# Mutating a nanobody against a Fusarium glutathione transferase

The target is a glutathione transferase from Fusarium, or possibly one domain of it. The site is a largely hydrophobic patch of helices with an adjoining loop.

Target sequence: MATFEEAASIEASYLATKSFQYGSNIIIRPLLGVPSLDKETMEDIWNGLSNDLKAIDEILSTRKYLAGPDFTLADVWSMPWVFTLIDLKGGPDGLFSDLPHLKRWWDKVSVRPAWQEASKLMHEALEAVKENAGKSAQGD

Starting nanobody: EVQLQASGGGLVQAGGSLRLSCAASRSISSFHALGWYRQAPGKQRELVASIIRFEGPDYPDSVKGRFAISRDNAENTVYLQMNSLKPEDTAVYYCNTLGAFNRQFWGQGTQVTVSS

Modelled complex:
Amino acid sequence: MATFEEAASIEASYLATKSFQYGSNIIIRPLLGVPSLDKETMEDIWNGLSNDLKAIDEILSTRKYLAGPDFTLADVWSMPWVFTLIDLKGGPDGLFSDLPHLKRWWDKVSVRPAWQEASKLMHEALEAVKENAGKSAQGD
Amino acid sequence: EVQLQASGGGLVQAGGSLRLSCAASRSISSFHALGWYRQAPGKQRELVASIIRFEGPDYPDSVKGRFAISRDNAENTVYLQMNSLKPEDTAVYYCNTLGAFNRQFWGQGTQVTVSS
């Protein structure tokens, strides 16, 4: 239980919040018509997120999954964020540079059938949002 | 699917205040963003307030300091407090939410008319 709570805290503290902050400027702000953050602020957000990903990678150097030897909800909750970050960085190579244990983890969890079903929907939604970015400020 | 109902519009004198409400048919606590837009006759719809998840409220300069967006997760309701109203604030106001997969849901509009 303590290891699961650590893994869930990692997702909540590092992955979900910071991944959302990074992605919101690329996807959500244009969609809503909110001005984008400046380049320096975006670099600071990415550097913080990148450092958190390095910390997660280090944890996975000694764990098969985020909470230990077994696949748990901690892994499930993290996968949509990693999927989104892969897309935003232009593919797996863009995200996993210097993150070998996170890459190994992703390669293992992303082939699960339930995830492959879910990722089709997420991919379609991400592509639709990127094509329509900025249009919501003008109305229908 | 989310259904939104905006209310609280009306006629008000310049300098006055109104509070708009937007009731959602389901929980809003996990939505990616909440917002208010307005559209005056012959003009494009424009953002007047937003809350992006994990971020504070955001406003265009035309309303900053006069409008305040807030939320009540227990009541599944988003609010827009409008103070120091001007005739140029006259418009139909719409609430909007951004849910899972960044799909937008829009409410019916509520008319706000500010007389000089």

The structures and outcomes here come from a prediction model rather than experiment, and real binding may differ. Numbering runs sequentially along each chain, without an antibody scheme.

Initially, the nanobody's CDR1 and CDR2 loops cover target F20 and I28, while CDR3 reaches target L31, L121, M122 and A125. Each step mutates the parent sequence, meaning the best design so far.

1. What does H32F+E55V do? It is predicted to be very harmful, and the parent sequence stays. Nanobody H32 had touched target F20 and I28, while E55 hydrogen-bonded to target S24 and formed a salt bridge with R29. Valine can make neither bond, but no reliable complex emerges to show which mutation matters.

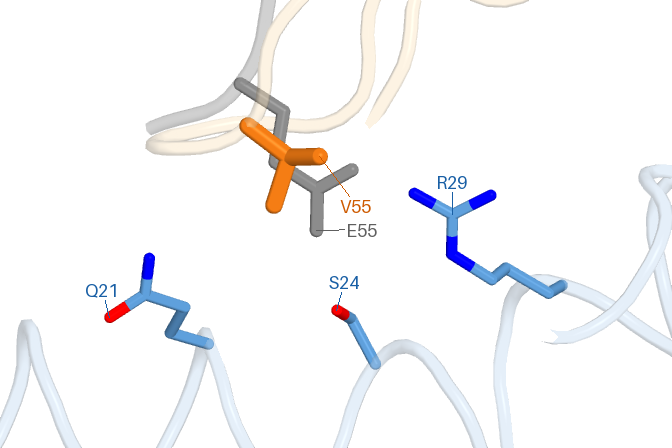
E55V near target Q21, S24 and R29, with the old side chain gray, the new one orange and target residues blue. Throughout, dashed lines are the polar contacts of just the one model drawn; only those that persist from model to model count as bonds in the text.

2. How does S50N+R53H+L98I fare? It is predicted to be harmless, but brings no gain and is set aside. Nanobody N50 and I98 both pick up target L32, and H53 keeps arginine's contact with target F20. Extra contacts need not make a better design.

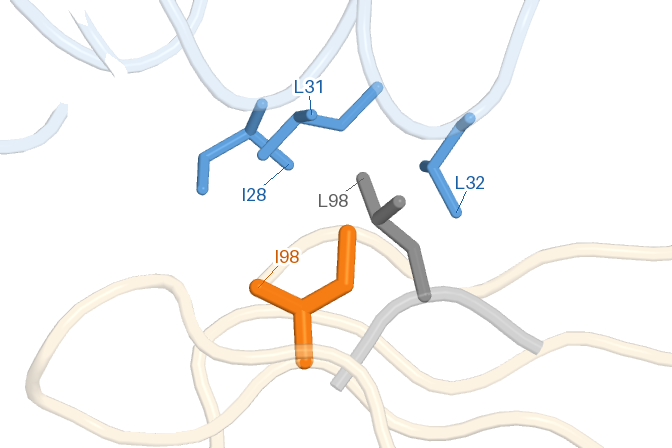
L98I beside target I28, L31 and L32.

3. What about F101G+N102Q in CDR3? The pair is expected to hurt and is dropped. The nanobody's F101 ring lay against target L121, M122 and A125, whereas glycine only grazes A125 and V129. Nanobody position 102 trades target L31 for V129. Lost aromatic packing is a plausible cause, though it is not isolated.

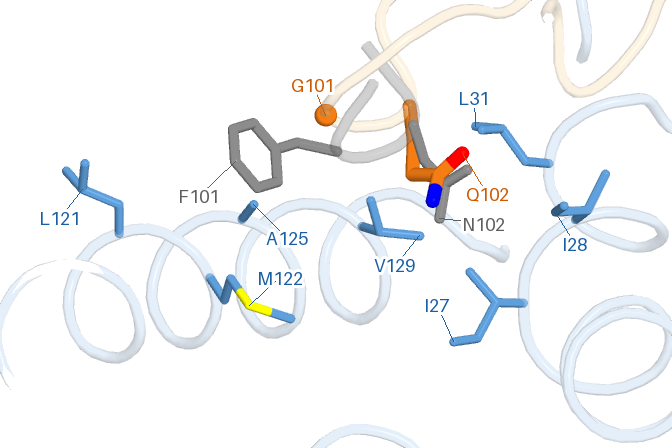
F101G+N102Q with target L31, L121, M122, A125 and V129.

4. Does H32N+A33K+D58I help or hurt? It is expected to hurt badly and is discarded. Nanobody D58 had paired with target R29, and A33 sat lightly by target I28 and L32, where lysine may fit poorly. The model cannot place this variant confidently.

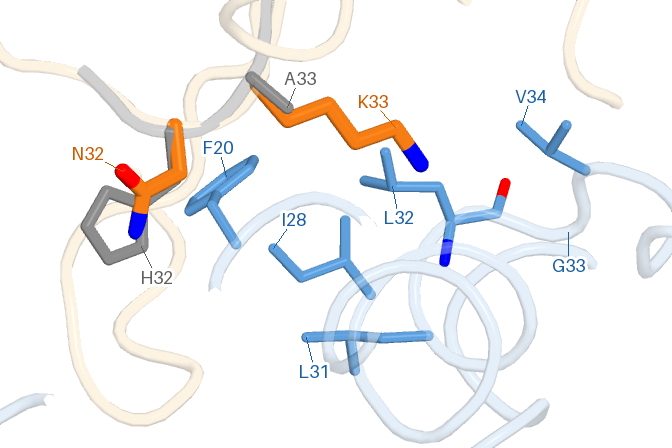
H32N+A33K laid onto the parent's pose, near target F20, I28 and L32.

5. What comes of H32D+D58Y? It is predicted to improve binding and becomes the parent sequence. Nanobody position 58 gives up its salt bridge to target R29, and its new ring lies on target V34 and P35. Nanobody D32 keeps target F20 but leaves I28. Aromatic rings often pack well on proline, although either mutation could supply the gain.

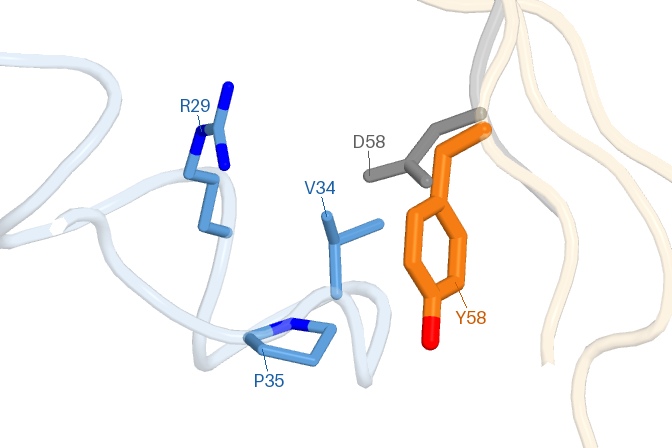
D58Y beside target R29, V34 and P35.

6. What does N102L change? It is predicted to be helpful and is carried forward. Asparagine touched only target V129, while leucine settles among target I27, I28, M122, A125 and L126. This hydrophobic pocket probably prefers a nonpolar occupant to an amide.

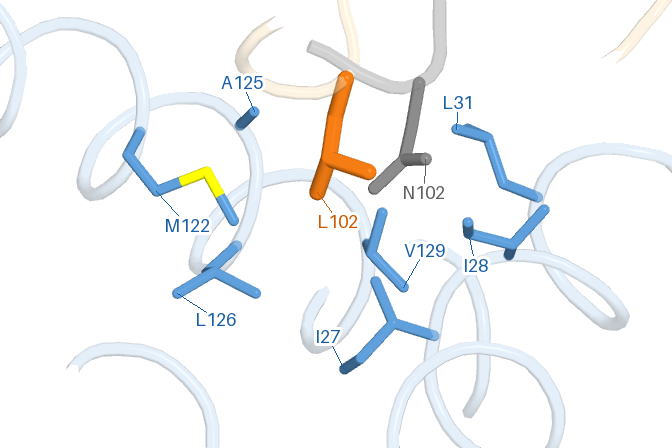
N102L among target I27, I28, M122, A125 and L126.

7. Does S50V matter? It is about level by the score and is not kept. Serine skims target V34, and valine only skims L32 and V34, suggesting that this nanobody position contributes little.

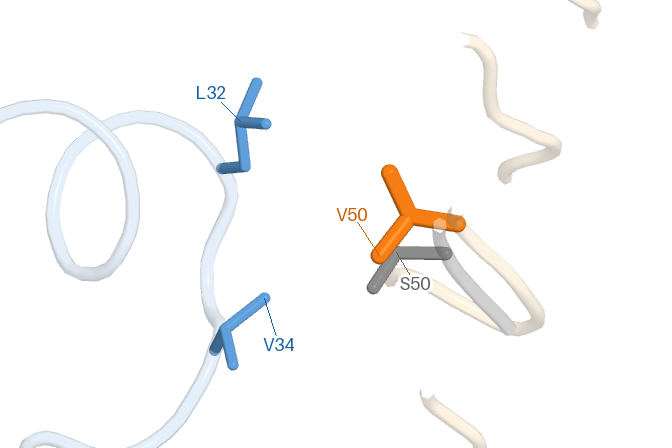
S50V near target L32 and V34.

8. How does E55K+G99A+F101Y compare? It is far superior by the score and becomes the parent sequence. Nanobody K55 forgoes the salt bridge to target R29 and hydrogen-bonds to target S24, N25 and the Q21 backbone. Nanobody Y101 adds target P80 to the ring's contacts with A118, L121 and M122. Position 99 makes no lasting contact either way. The new bonds and wider packing may both contribute.

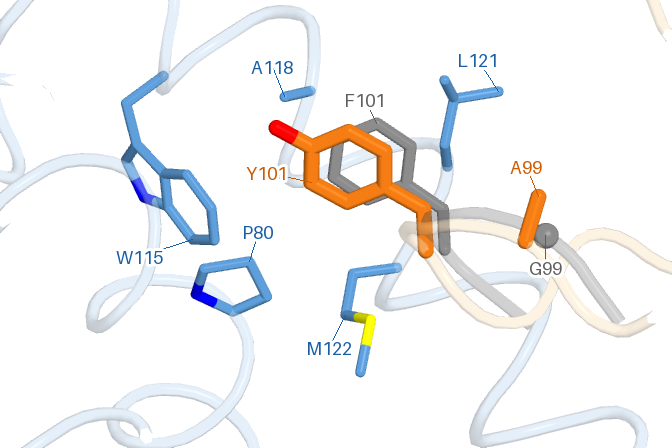
G99A+F101Y with target P80, A118, L121 and M122.

9. What happens with L102R? It is predicted to impair binding severely, so leucine stays. Leucine lay among target I27, I28, W81, M122 and A125; arginine finds no stable partner, and the nanobody shifts. The likely reason is the cost of burying a charge in a nonpolar pocket.

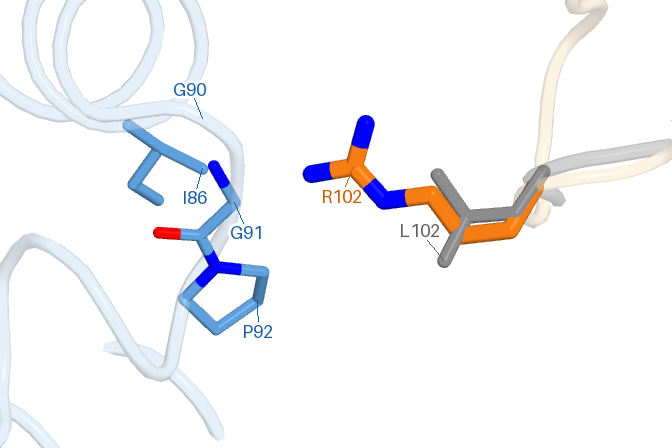
L102R with the parent laid onto the new pose, near target I86, G90, G91 and P92.

10. And S50T+I52R+L102R? This variant is much less likely to bind, by the model, and is dropped. No dependable pose appears. Besides changing the pocket leucine, it puts a charge at nanobody position 52, where isoleucine rested on the hydrophobic target residues F20, I28 and L32.

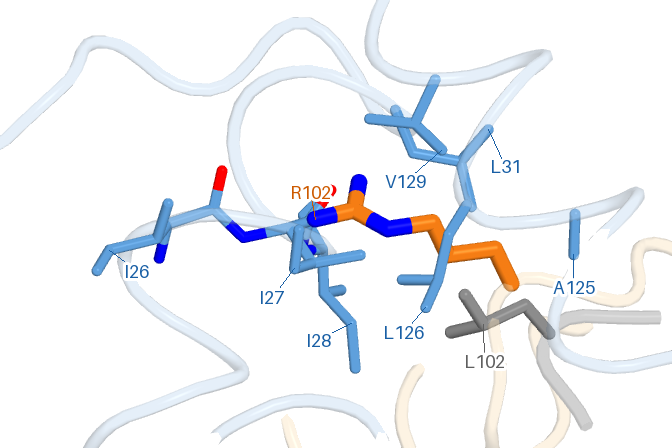
L102R laid onto the parent's pose, near target I27, I28, A125 and L126.

11. Where does D32F+R53I+L102R land? It is far inferior by the score and is not kept. Nanobody D32 and R53 both touched target F20, but their replacements cannot be placed reliably. Given step 9, L102R alone could explain the result.

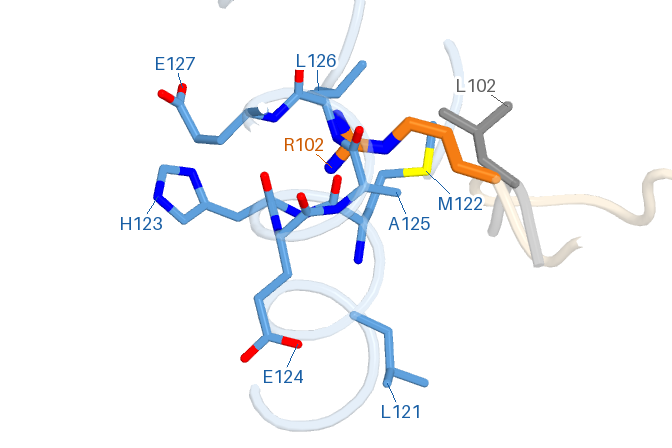
L102R laid onto the parent's pose, beside target L121 through E127.

12. What is the effect of L98D+Q104Y? It is predicted to be very harmful and is discarded. Nanobody L98 covered target I28 and L31, and Q104 also met target L31. Aspartate seems ill suited to that greasy surface, though the pose is uncertain and tyrosine may share the blame.

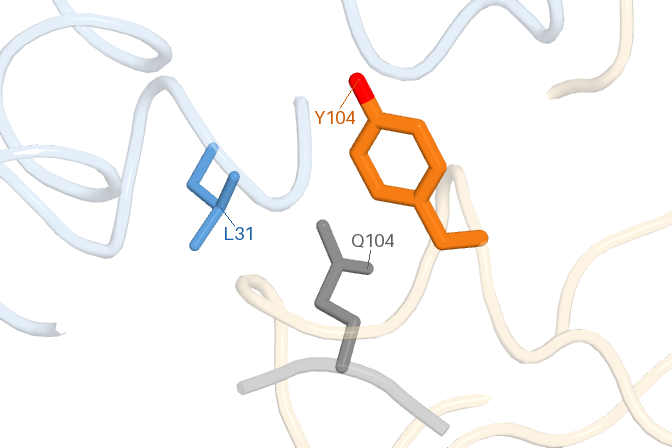
Q104Y laid onto the parent's pose, beside target L31.

13. What about L98M alone? It is expected to hurt greatly, so the parent sequence stands. The model finds no convincing complex. Since isoleucine was tolerated in step 2, target I28 and L31 may prefer a branched hydrophobic partner, although that step had a different parent and other mutations.

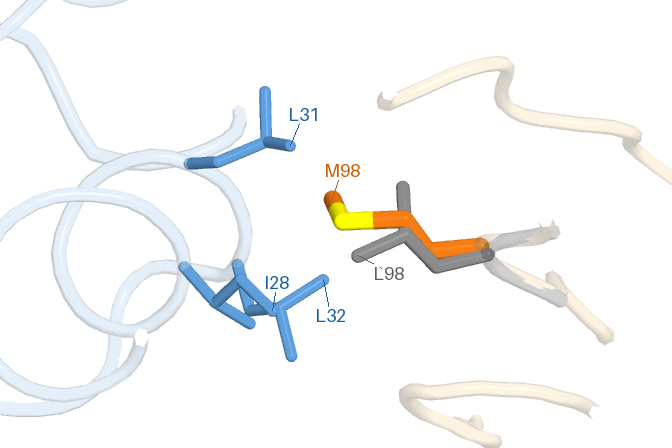
L98M laid onto the parent's pose, near target I28, L31 and L32.

14. How does D32F+Y58E+Y101F turn out? It is predicted to impair binding sharply and is dropped. Nanobody F32 gains target I28, and E58 restores the salt bridge to target R29 but loses V34 and P35. Nanobody F101 loses target P80 and A118, while K55 leaves target N25 and approaches the similarly charged R29. These costs apparently outweigh the gains.

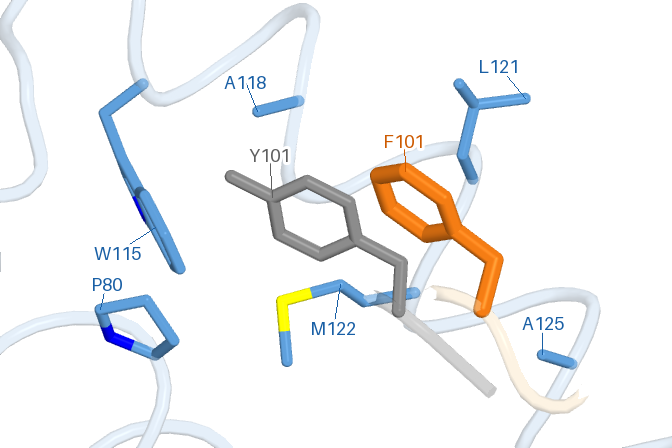
Y101F with target P80, A118, L121 and M122.

15. What follows from D32F+Y58A+Y101S? The variant is far less likely to bind, by the model, and is set aside. Its placement is unresolved. Small side chains replace the rings that covered target V34 and P35 and the patch around M122, probably removing important packing.

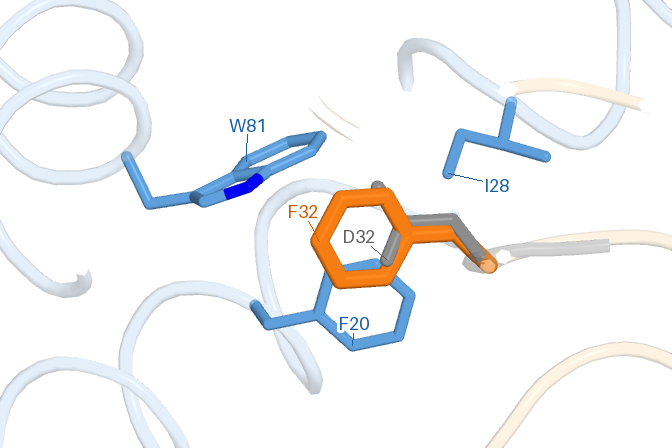
D32F laid onto the parent's pose, near target F20, I28 and W81.

16. Is R53A+Y101F+L102F better or worse? It is much inferior by the score and is not kept. Nanobody A53 still touches target F20. Nanobody F102 reaches target L126 and V129 but leaves I28, and F101 retains only target M122. The bulkier residue at 102 may displace its neighbour.

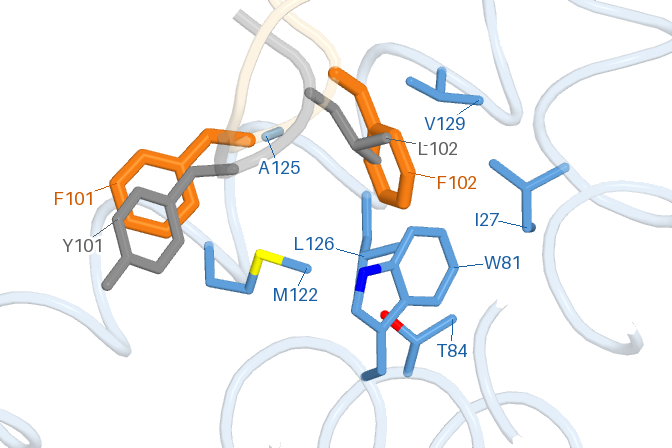
Y101F+L102F among target I27, W81, M122, L126 and V129.

17. What does F54P+K55R bring? It is predicted to be strongly harmful and is discarded. Nanobody P54 keeps target Q21 but loses T17 and F20. Nanobody R55 lacks lysine's hydrogen bonds, instead touching target L37 and lying near R29. Lost packing, lost bonds and charge repulsion could all contribute.

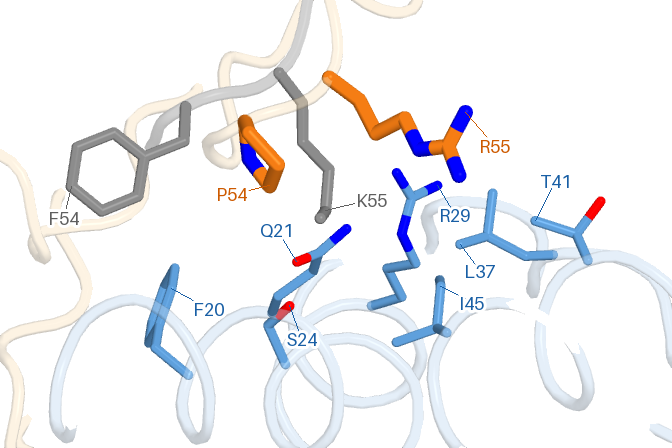
F54P+K55R with target F20, Q21, S24, R29 and L37.

18. How about I52E+Y58R+L102V? It is expected to hurt severely, leaving the parent sequence unchanged. There is no trustworthy pose to inspect. Charges replace side chains that lay on nonpolar target residues, including I28 and V34, and valine may underfill the pocket by target W81.

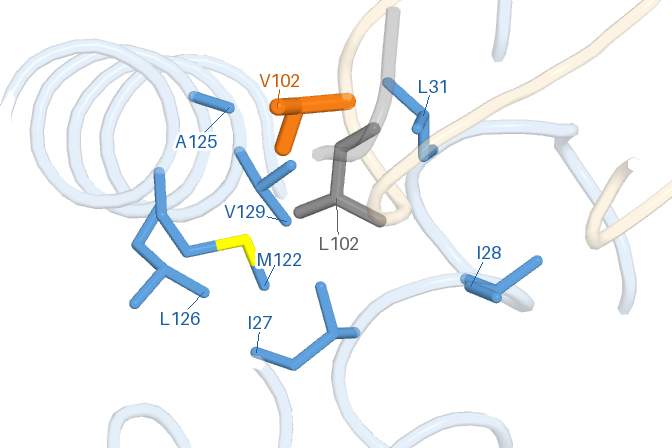
L102V laid onto the parent's pose, near target I27, I28, M122 and A125.

The best design comes from step 8 and carries H32D+E55K+D58Y+G99A+F101Y+N102L. It is far superior to the start by the score, and its interface is predicted with confidence.

Final nanobody: EVQLQASGGGLVQAGGSLRLSCAASRSISSFDALGWYRQAPGKQRELVASIIRFKGPYYPDSVKGRFAISRDNAENTVYLQMNSLKPEDTAVYYCNTLAAYLRQFWGQGTQVTVSS

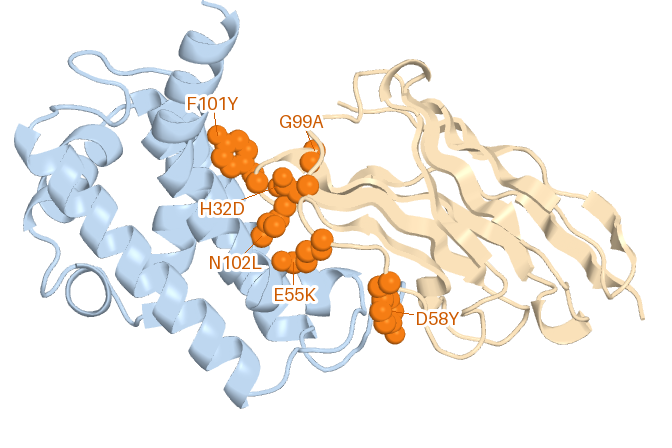
The final complex, with the target pale blue, the nanobody pale orange and side chains that differ from the start as orange spheres.

The predictions favor broad hydrophobic coverage of this target. The clearest single-mutation evidence supports leucine at nanobody position 102, among target I27, I28, W81, M122 and A125, and leucine at 98, against target I28 and L31.

Combined mutations suggest the rest: tyrosine at nanobody 101 for target P80 through to the M122 helix, tyrosine at 58 for target V34 and P35, and nonpolar I52 and F54 around target F20. Lysine at nanobody 55 suits the polar patch of target Q21, S24 and N25, while salt bridges to target R29 appear dispensable. Nanobody position 50 seems tolerant.

The predictions disfavor arginine at nanobody 102 and methionine at 98. Less certainly, they argue against charges at 52 or 98, small residues in place of the interface rings, arginine at 55 and phenylalanine at 32, all of which appear only alongside other mutations.